# Swapping side chains on a minibinder for an 8-oxo-dGTP diphosphatase

The target is an 8-oxo-dGTP diphosphatase from Actinomycetes.

Target sequence: MTTSAQPSTVHVVGGLLVEQGRVLLGHRSPGRRWFPDVWDIPGGHVEPGESSRAALEREVLEELGVTVRSAREHDQVRVSGDPAVVIDLWLVTEWVGTPVNLSPEEHDALAWFGVDDLPTGELAHPALDRLLRTVLERAAP

Starting binder: MSEAERRRIRRAAREYLAIIRRSISNMERLLREGGEQAEMEALAFYLAAARYERRLDKAEKRLQ

Predicted structure:
Amino acid sequence: MTTSAQPSTVHVVGGLLVEQGRVLLGHRSPGRRWFPDVWDIPGGHVEPGESSRAALEREVLEELGVTVRSAREHDQVRVSGDPAVVIDLWLVTEWVGTPVNLSPEEHDALAWFGVDDLPTGELAHPALDRLLRTVLERAAP
Amino acid sequence: MSEAERRRIRRAAREYLAIIRRSISNMERLLREGGEQAEMEALAFYLAAARYERRLDKAEKRLQ
């Protein structure tokens, strides 16, 4: 039974984990049906009843095994349509633990990139290149 | 798992796939339009598709 007149709305978060002028990216596995072999940011869906910050913390813990301590909203994008989409992009600058790849079926590598070695031609989306450069240039010493 | 549960999971999987396909279509349209705002909107659709791919994969594993 389909949900009749309810427009679908997708609410997702993305985490921009930055340390010492570098951002953490995950490499999507070659076996993915969509968007294989590209570098992406961690993140996921905001669940019903969950705040955007709670979703960020949960996804980072599940994917990377670290507990977020300091995070700020970097940007929000709202797009009407079918589906309607809201993304919250969070800057994360402090956490407990060392990131490890806890989603090996989804990603085959984690790596840190600075502004001078971003994987521009291998990013999941061209808007990520501009976003990452903005974040890293503002964080540069 | 019961047949009723299998039917619910199959319905959810079909819905996830539809959301993925619509999101990719919207993303591709916006990238063809070009410009910084369209690219950010296309990023939103990319993230939606990638998130629902994870849900679809989980649903399909349960049906095995």
């Amino acid at each position: 039974m389909t949900t009749s007149a309810q427009p679908s709305t997708v609410h997702v978060v993305g985490g921009l984990l930055v340390e010492q002028g570098r951002v953490l990216l995950g490499h999507r596995s070659p076996g993915r049906r969509w968007f294989p072999d590209v570098w992406d940011i961690p993140g996921g869906h905001v669940e019903p009843g969950e705040s955007s910050r709670a979703a960020l913390e949960r996804e980072v813990l599940e994917e990377l095994g670290v507990t977020v301590r300091s995070a700020r909203e970097h940007d929000q994008v709202r797009v009407s349509g079918d589906p309607a989409v809201v993304i919250d992009l969070w800057l994360v600058t402090e956490w407990v633990g060392t990131p490890v790849n806890l989603s090996p079926e989804e990603h085959d590598a984690l790596a840190w990139f600075g502004v001078d070695d971003l994987p521009t031609g291998e990013l999941a989306h061209p808007a990520l290149d501009r976003l990452l450069r903005t974040v890293l240039e503002r964080a540069a010493p | 798992m019961s047949e009723a549960e299998r039917r619910r999971i199959r319905r959810a999987a079909r819905e996830y796939l539809a959301i993925i396909r619509r999101s990719i279509s919207n993303m591709e349209r916006l990238l063809r339009e070009g410009g910084e705002q369209a690219e950010m909107e296309a990023l939103a659709f990319y993230l939606a598709a990638a998130r629902y791919e994870r849900r679809l994969d989980k649903a399909e594993k349960r049906l095995q």

All structures here are computed, and every effect is judged from the modelled interface rather than measured.

## 1. Position 54

Changing the binder's arginine 54 to lysine is predicted to boost binding. Both side chains hydrogen-bond to the backbone of target Gly43 and form salt bridges with target Glu59 and Glu63, as suits a positive charge in an acidic patch. Lysine still touches target Glu106 but loses that salt bridge, so its own contacts don't explain the gain. Binder Arg51 finds new hydrogen bonds to the backbone of target Val13 and Pro42, which may help. This mutant becomes the current lead.

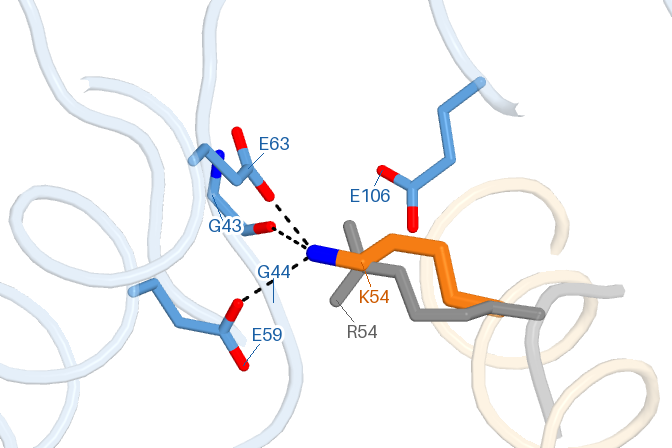
Arginine 54 to lysine near target Gly43, Glu59, Glu63 and Glu106, with the old side chain gray, the new one orange and the target's residues blue. These views use one predicted model apiece and draw its polar contacts as dashes; the description keeps to bonds found in a majority of the models.

## 2. Positions 42 and 51

Alanine 42 to serine with arginine 51 to leucine is predicted to be neutral. Serine's hydroxyl turns a glancing contact with target His125 into a hydrogen bond. Leucine keeps arginine's packing against target Val12, Gly43 and Gly44, but gives up its backbone hydrogen bonds and its salt bridge with target Asp40. Either the effects cancel or those polar contacts are worth little. Neither swap is kept.

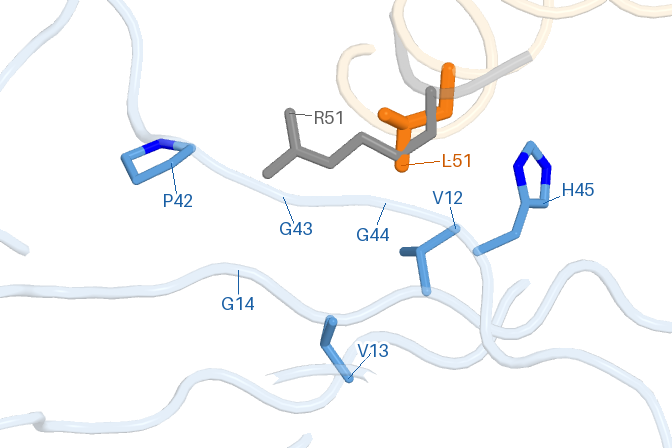
Arginine 51 to leucine, with target Val12, Val13 and Pro42 through His45.

## 3. Position 56

With leucine 56 to aspartate, predicted affinity falls sharply. Leucine lies against target Arg33 and Trp34, while aspartate holds no lasting contact, despite the nearby positive charge. The first helix also loses its contacts from Leu17 to target Trp34 and from Arg22 to target Asp82. A short, charged group is probably a poor cover for the tryptophan ring, so leucine stays.

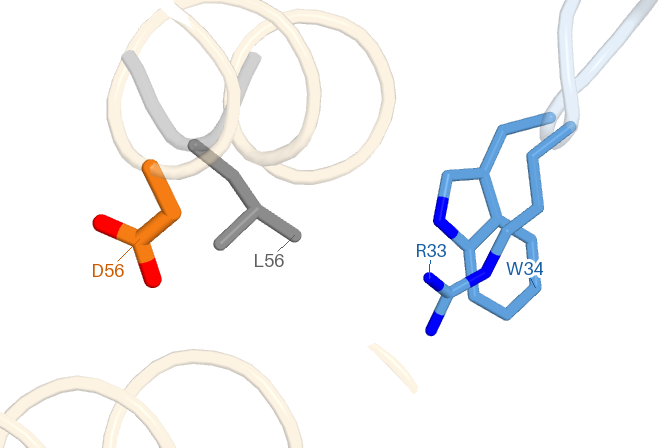
Leucine 56 to aspartate beside target Arg33 and Trp34.

## 4. Positions 46, 56 and 60

This mutant combines tyrosine 46 to asparagine, leucine 56 to tyrosine and glutamate 60 to tyrosine, and it underperforms in silico. Asn46 hydrogen-bonds to the backbone of target Ala124, but no longer reaches target Asp40 as the tyrosine did. Tyr56 keeps target Arg33 and loses Trp34, and Tyr60 only grazes Arg33 where glutamate formed a salt bridge. Any of these losses could matter, and all the swaps are dropped.

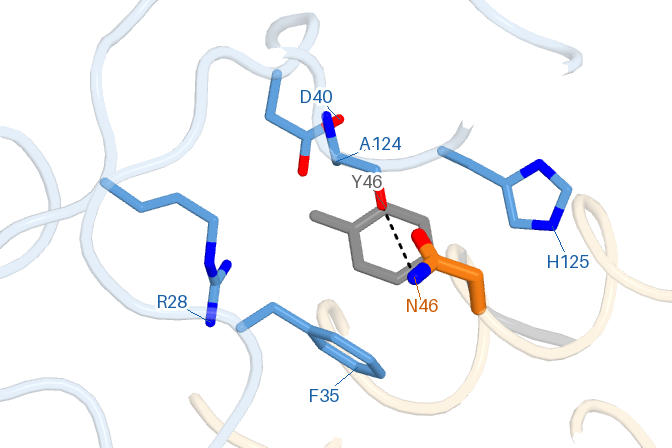
Tyrosine 46 to asparagine among target Phe35, Asp40, Ala124 and His125.

## 5. Positions 20 and 55

Isoleucine 20 to leucine plus arginine 55 to asparagine makes the modelled interaction much weaker. Ile20 rests on target Trp34, but leucine, the same size with a different branch point, makes no stable contact. Asparagine seems too short to replace arginine's packing and hydrogen bond at target His45. Binder Leu17 and Arg22 again lose their partners. The blame can't be divided between the swaps, and the current lead stands.

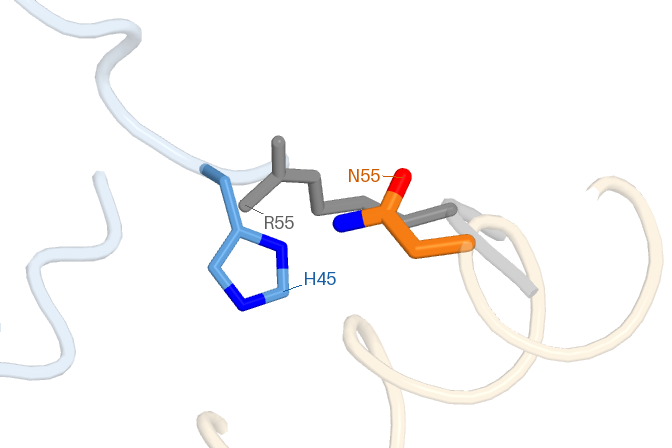
Arginine 55 to asparagine next to target His45.

## 6. Positions 51 and 60

Arginine 51 to isoleucine and glutamate 60 to arginine leave predicted affinity about level. Isoleucine sits against target Val12, Gly43, Gly44 and His45 without arginine's polar bonds, again suggesting that nonpolar contact is enough here. Reversing the charge at 60 removes the salt bridge to target Arg33, so that pairing looks dispensable, at least in this combination. Neither swap carries forward.

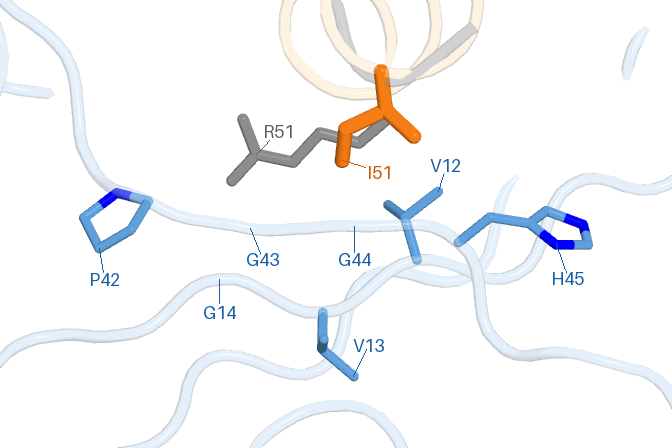
Arginine 51 to isoleucine, with target Val12, Val13 and Pro42 through His45.

## 7. Positions 45 and 52

The mutant with phenylalanine 45 to tyrosine and tyrosine 52 to glutamate outperforms the current lead in silico. Tyr45 keeps the ring against target Val79, Pro83 and Val85 and adds a hydrogen bond to the Pro83 backbone. Position 52 trades contact with target Val10 for packing and a hydrogen bond at target His45, while binder Ala48 picks up Val10. Either new bond could contribute, and both swaps join the current lead.

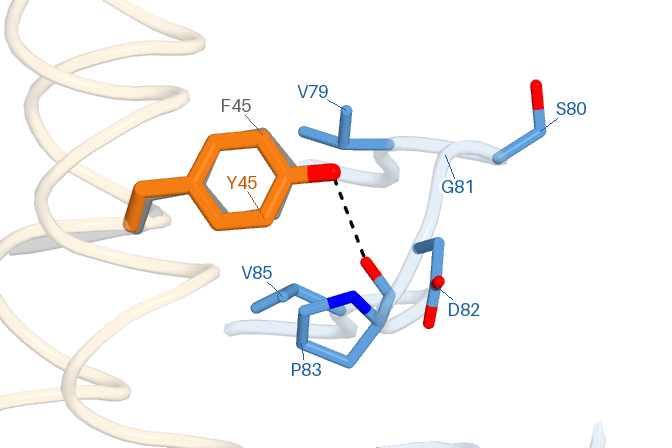
Phenylalanine 45 to tyrosine along target Val79 through Pro83 and Val85.

## 8. Positions 41 and 47

Swapping glutamate 41 to glutamine and leucine 47 to glutamine has no clear effect on predicted binding. Gln41 touches target Val79 as glutamate did, so the charge seems unimportant. Gln47 keeps leucine's contact with target Ile87 and adds a hydrogen bond to target Asp40, which may just repay the cost of tucking an amide into the interface. The current lead is unchanged.

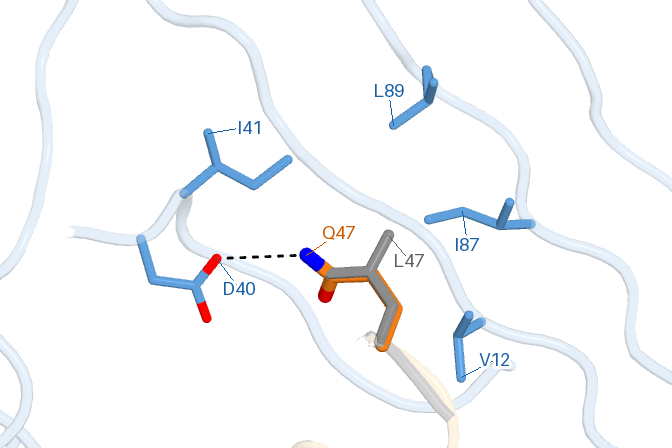
Leucine 47 to glutamine among target Val12, Asp40, Ile41, Ile87 and Leu89.

## 9. Positions 41, 45 and 51

Together, glutamate 41 to methionine, tyrosine 45 to methionine and arginine 51 to histidine are predicted to be neutral. Met41 retains target Val79. Met45 covers target Val79 and Val85 but loses Pro83 and the hydrogen bond there. His51 lies against target Val12, Gly43 and Gly44, shedding arginine's polar bonds along with its close approach to the like-charged target Arg28. That relief might offset a loss at 45. None of the swaps is retained.

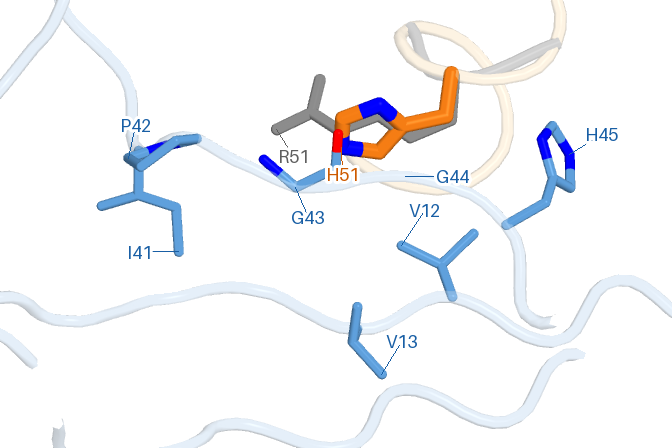
Arginine 51 to histidine, with target Val12, Val13 and Ile41 through His45.

## 10. Positions 43 and 46

Leucine 43 to lysine with tyrosine 46 to phenylalanine is predicted to diminish binding. Lys43 loses the packing and backbone hydrogen bond at target His125 and brings a charge up to the nonpolar target Ala127 and Leu128. Phe46 keeps the ring contacts but has no hydroxyl for target Asp40. That bond also disappears in mutant 4, which hints that it matters, though neither mutant isolates it. Both swaps are discarded.

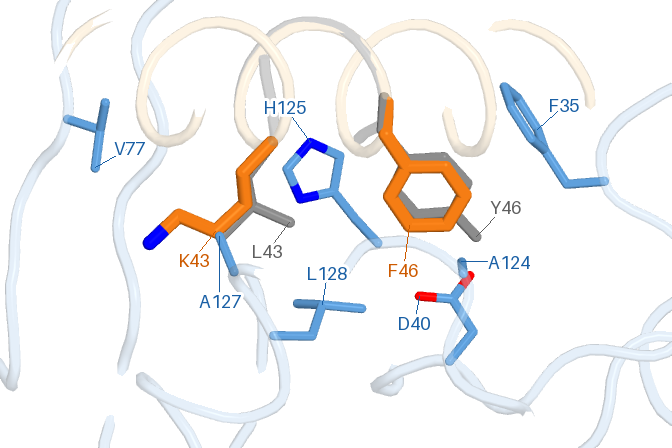
Tyrosine 46 to phenylalanine and leucine 43 to lysine, with target Phe35, Asp40, His125, Ala127 and Leu128.

## 11. Positions 24, 45 and 61

For isoleucine 24 to valine, tyrosine 45 to leucine and lysine 61 to histidine, predicted affinity drops steeply. The shorter Val24 loses target Trp34 and Phe35, Leu45 keeps only target Val79, and His61 gives up the salt bridge with target Glu105. Binder Leu17 and Arg22 lose their usual partners too. Several parts of the interface loosen at once, so no single cause stands out, and the mutant is set aside.

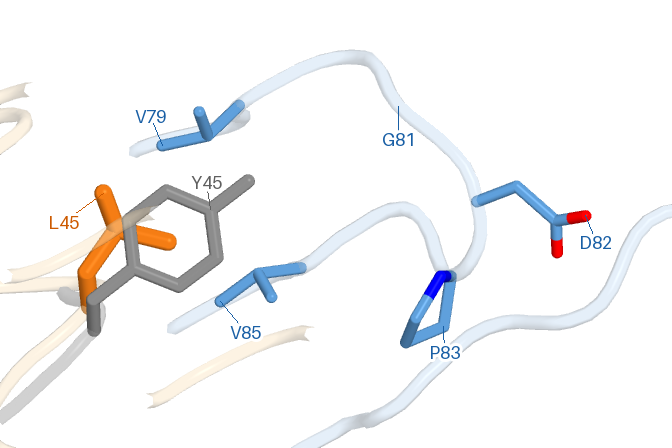
Tyrosine 45 to leucine near target Val79, Asp82, Pro83 and Val85.

## 12. Positions 39 and 54

Glutamate 39 to glutamine and lysine 54 to arginine leave the modelled interaction about as strong as before. Gln39 loses the salt bridge to target Arg130 and only brushes target His125 and Ala127, while Arg54 restores the one to target Glu106. Lysine's earlier edge isn't evident in this combination, so it may depend on the surrounding residues. The current lead keeps Glu39 and Lys54.

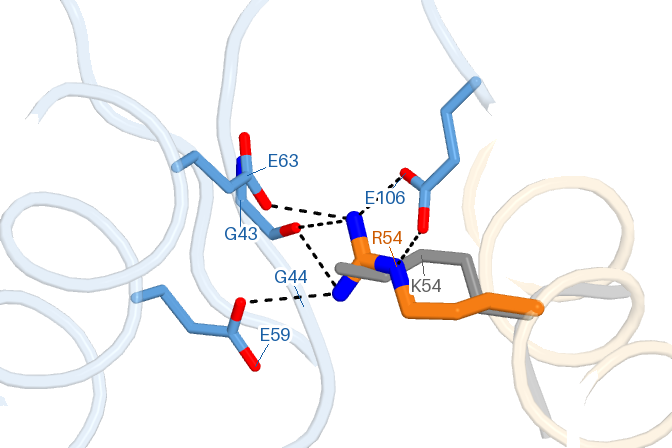
Lysine 54 to arginine near target Gly43, Glu59, Glu63 and Glu106.

## 13. Positions 42, 43 and 51

With alanine 42 to serine, leucine 43 to methionine and arginine 51 to alanine, predicted affinity rises. Ser42 hydrogen-bonds to target His125. The longer, flexible Met43 keeps leucine's contacts with target His125 and Ala127 and extends to Leu128 and Leu131. Ala51 fits against target Val12, Gly44 and His45, giving up arginine's polar bonds but removing the charge near target Arg28.

Serine 42 and other replacements at 51 have appeared in neutral mutants, which makes methionine a tempting explanation, but nothing isolates it. All three swaps enter the current lead.

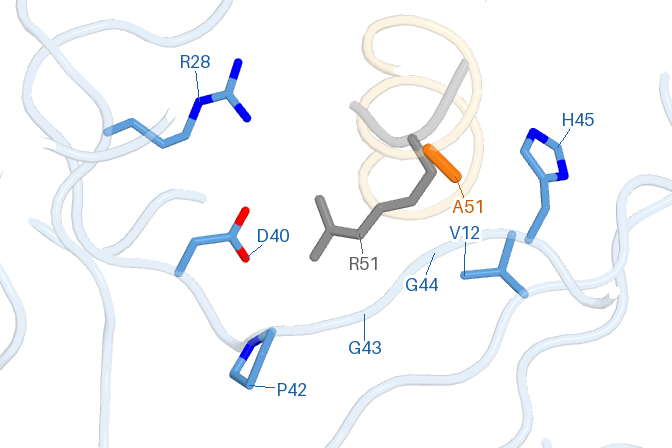
Arginine 51 to alanine among target Val12, Arg28, Asp40, Gly44 and His45.

## 14. Positions 31, 39 and 41

Combining leucine 31 to aspartate, glutamate 39 to methionine and glutamate 41 to asparagine is predicted to be neutral. Asp31 replaces packing against target His125 with a hydrogen bond. Met39 trades target Ala127 and the Arg130 salt bridge for contact with Pro126, and Asn41 still meets target Val79. These positions appear to accept quite different chemistry, but the swaps aren't adopted.

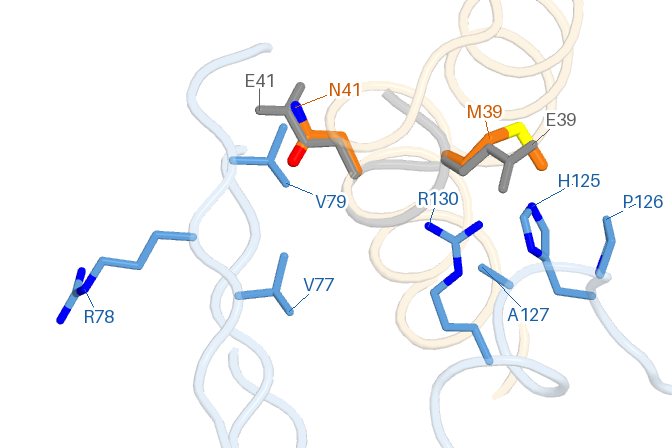
Glutamate 39 to methionine and glutamate 41 to asparagine, with target Val79, Pro126, Ala127 and Arg130.

## 15. Positions 39, 52 and 53

Glutamate 39 to alanine, glutamate 52 to asparagine and glutamate 53 to tyrosine are predicted to be strongly deleterious as a set. Ala39 loses the salt bridge to target Arg130, while Asn52 preserves the hydrogen bond to target His45. Tyr53 touches target Trp34 but forfeits the salt bridges with target Arg28 and Arg32. Binder Ile20 and Arg22 also lose target Trp34 and Asp82, respectively. Since 39 has tolerated other swaps, the bulky ring at 53 is a plausible suspect. The current lead stays.

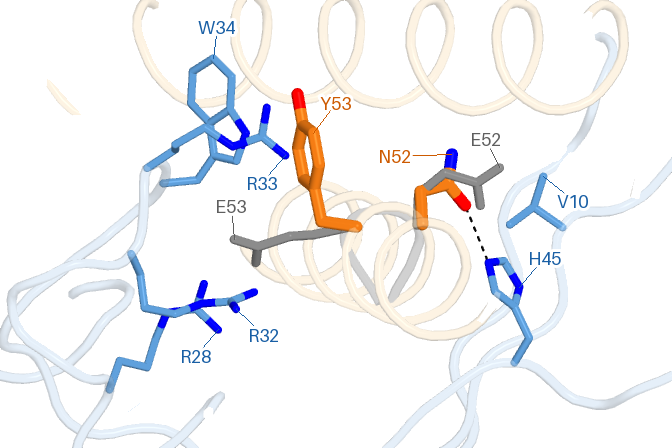
Glutamate 53 to tyrosine and glutamate 52 to asparagine, with target Arg28, Arg32, Trp34 and His45.

## 16. Positions 45, 52 and 53

The mutant carrying tyrosine 45 to arginine, glutamate 52 to lysine and glutamate 53 to aspartate underperforms badly in silico. The model can't place the binder reliably, so there are no new contacts to interpret. On chemistry alone, arginine may sit poorly against target Val79 and Val85, lysine reverses the charge beside target His45, and aspartate may fall short of target Arg28 and Arg32. None is kept.

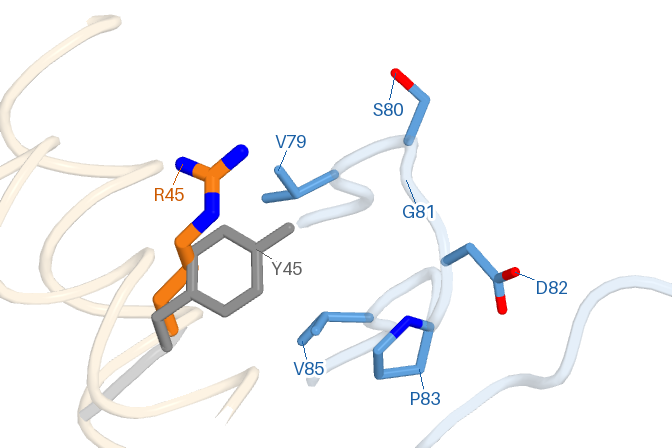
Tyrosine 45 to arginine, with target Val79 through Pro83 and Val85.

## 17. Positions 27 and 45

After methionine 27 to tryptophan and tyrosine 45 to methionine, the modelled interaction gets far weaker. Trp27 keeps target Phe35 and His125 and adds Pro126, while Met45 again loses target Pro83. Binder Leu17 comes away from target Trp34, and Arg22 from target Asp82. Met45 was tolerated in mutant 9, albeit with different neighbours, so tryptophan's bulk may be nudging the first helix out of place. Both swaps are dropped.

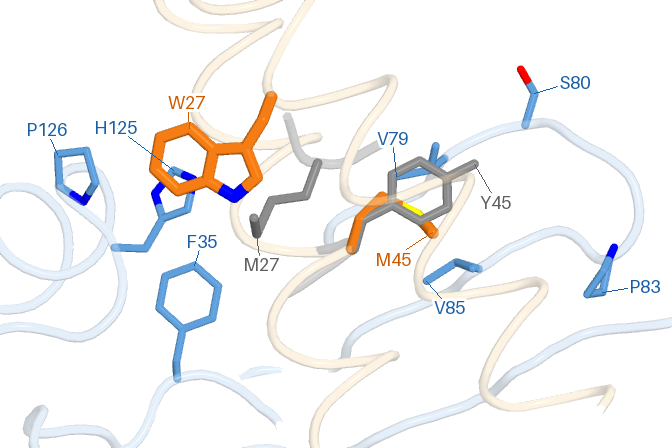
Tyrosine 45 to methionine and methionine 27 to tryptophan, with target Phe35, Val79, Val85, His125 and Pro126.

## 18. Positions 31 and 53

Predicted affinity holds steady with leucine 31 to phenylalanine and glutamate 53 to methionine. Phe31 keeps target His125 and adds Pro126. Met53 abandons the salt bridges to target Arg28 and Arg32 and lies against target Trp34 and Phe35. Losing those bridges is therefore unlikely to explain mutant 15 by itself, and a flexible chain may simply fit where a ring doesn't. The current lead is retained.

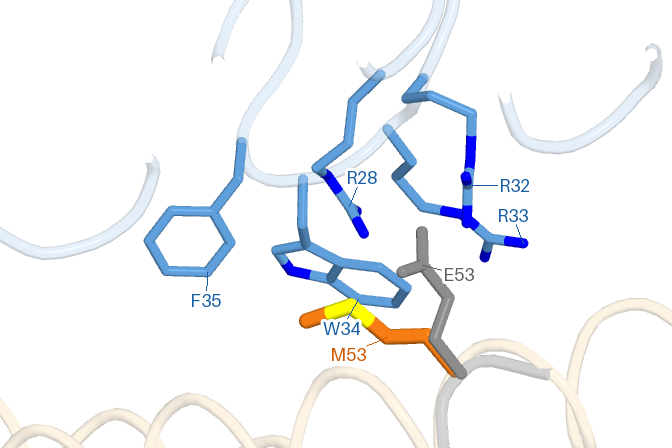
Glutamate 53 to methionine among target Arg28, Arg32, Trp34 and Phe35.

## 19. Position 41

On its own, glutamate 41 to methionine is predicted to be neutral. Both side chains rest against target Val79, as glutamine and asparagine do, so this contact seems indifferent to charge and polarity. Glutamate stays.

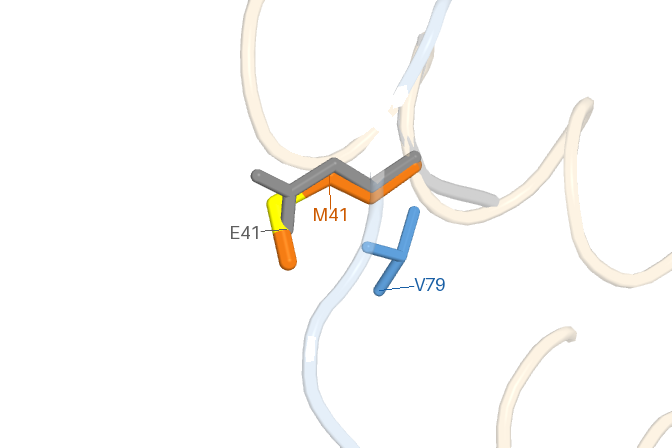
Glutamate 41 to methionine beside target Val79.

## What the predictions favor

The best design overall is mutant 13, predicted to bind far better than the start and modelled with a confident interface. It carries alanine 42 to serine, leucine 43 to methionine, phenylalanine 45 to tyrosine, arginine 51 to alanine, tyrosine 52 to glutamate and arginine 54 to lysine.

Final binder: MSEAERRRIRRAAREYLAIIRRSISNMERLLREGGEQAEMESMAYYLAAAAEEKRLDKAEKRLQ

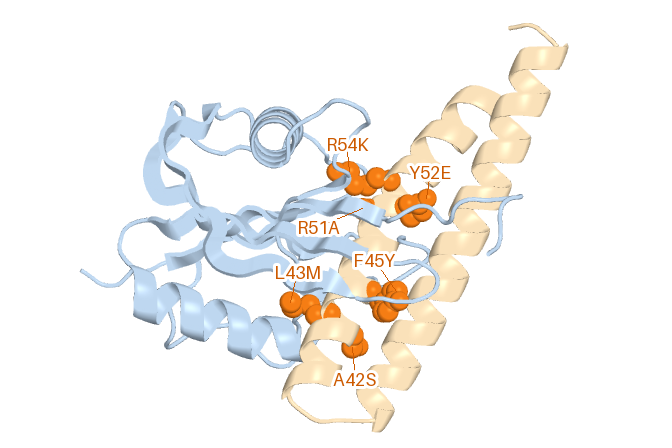
The final complex, with the target pale blue, the binder pale orange and the side chains that differ from the start as orange spheres.

Most swaps come in groups, so preferences at single positions are largely inferred. Along the binder's second helix, the predictions favor a long nonpolar chain at 43 for target Ala127, Leu128 and Leu131, tyrosine at 45 for target Val79, Pro83 and Val85, and tyrosine at 46 for target Phe35 and Asp40. They also favor hydrogen-bonding groups at 42 and 52 for target His125 and His45, and a positive charge at 54, with some preference for lysine, for target Glu59 and Glu63. Alanine suffices at 51, while 31, 39 and 41 are forgiving.

Target Trp34 and Phe35 appear to need close nonpolar cover, supplied by binder Leu17, Ile20, Ile24, Met27 and Leu56. Every steep predicted decline with a readable structure loses some contact with target Trp34, along with the salt bridge from binder Arg22 to target Asp82.

The clearest thing to avoid is aspartate at 56. The predictions also caution against reshaping 20 or 24, shortening 55, adding large rings at 27 or 53, putting a positive charge at 43 or 45, and removing the hydroxyl at 46.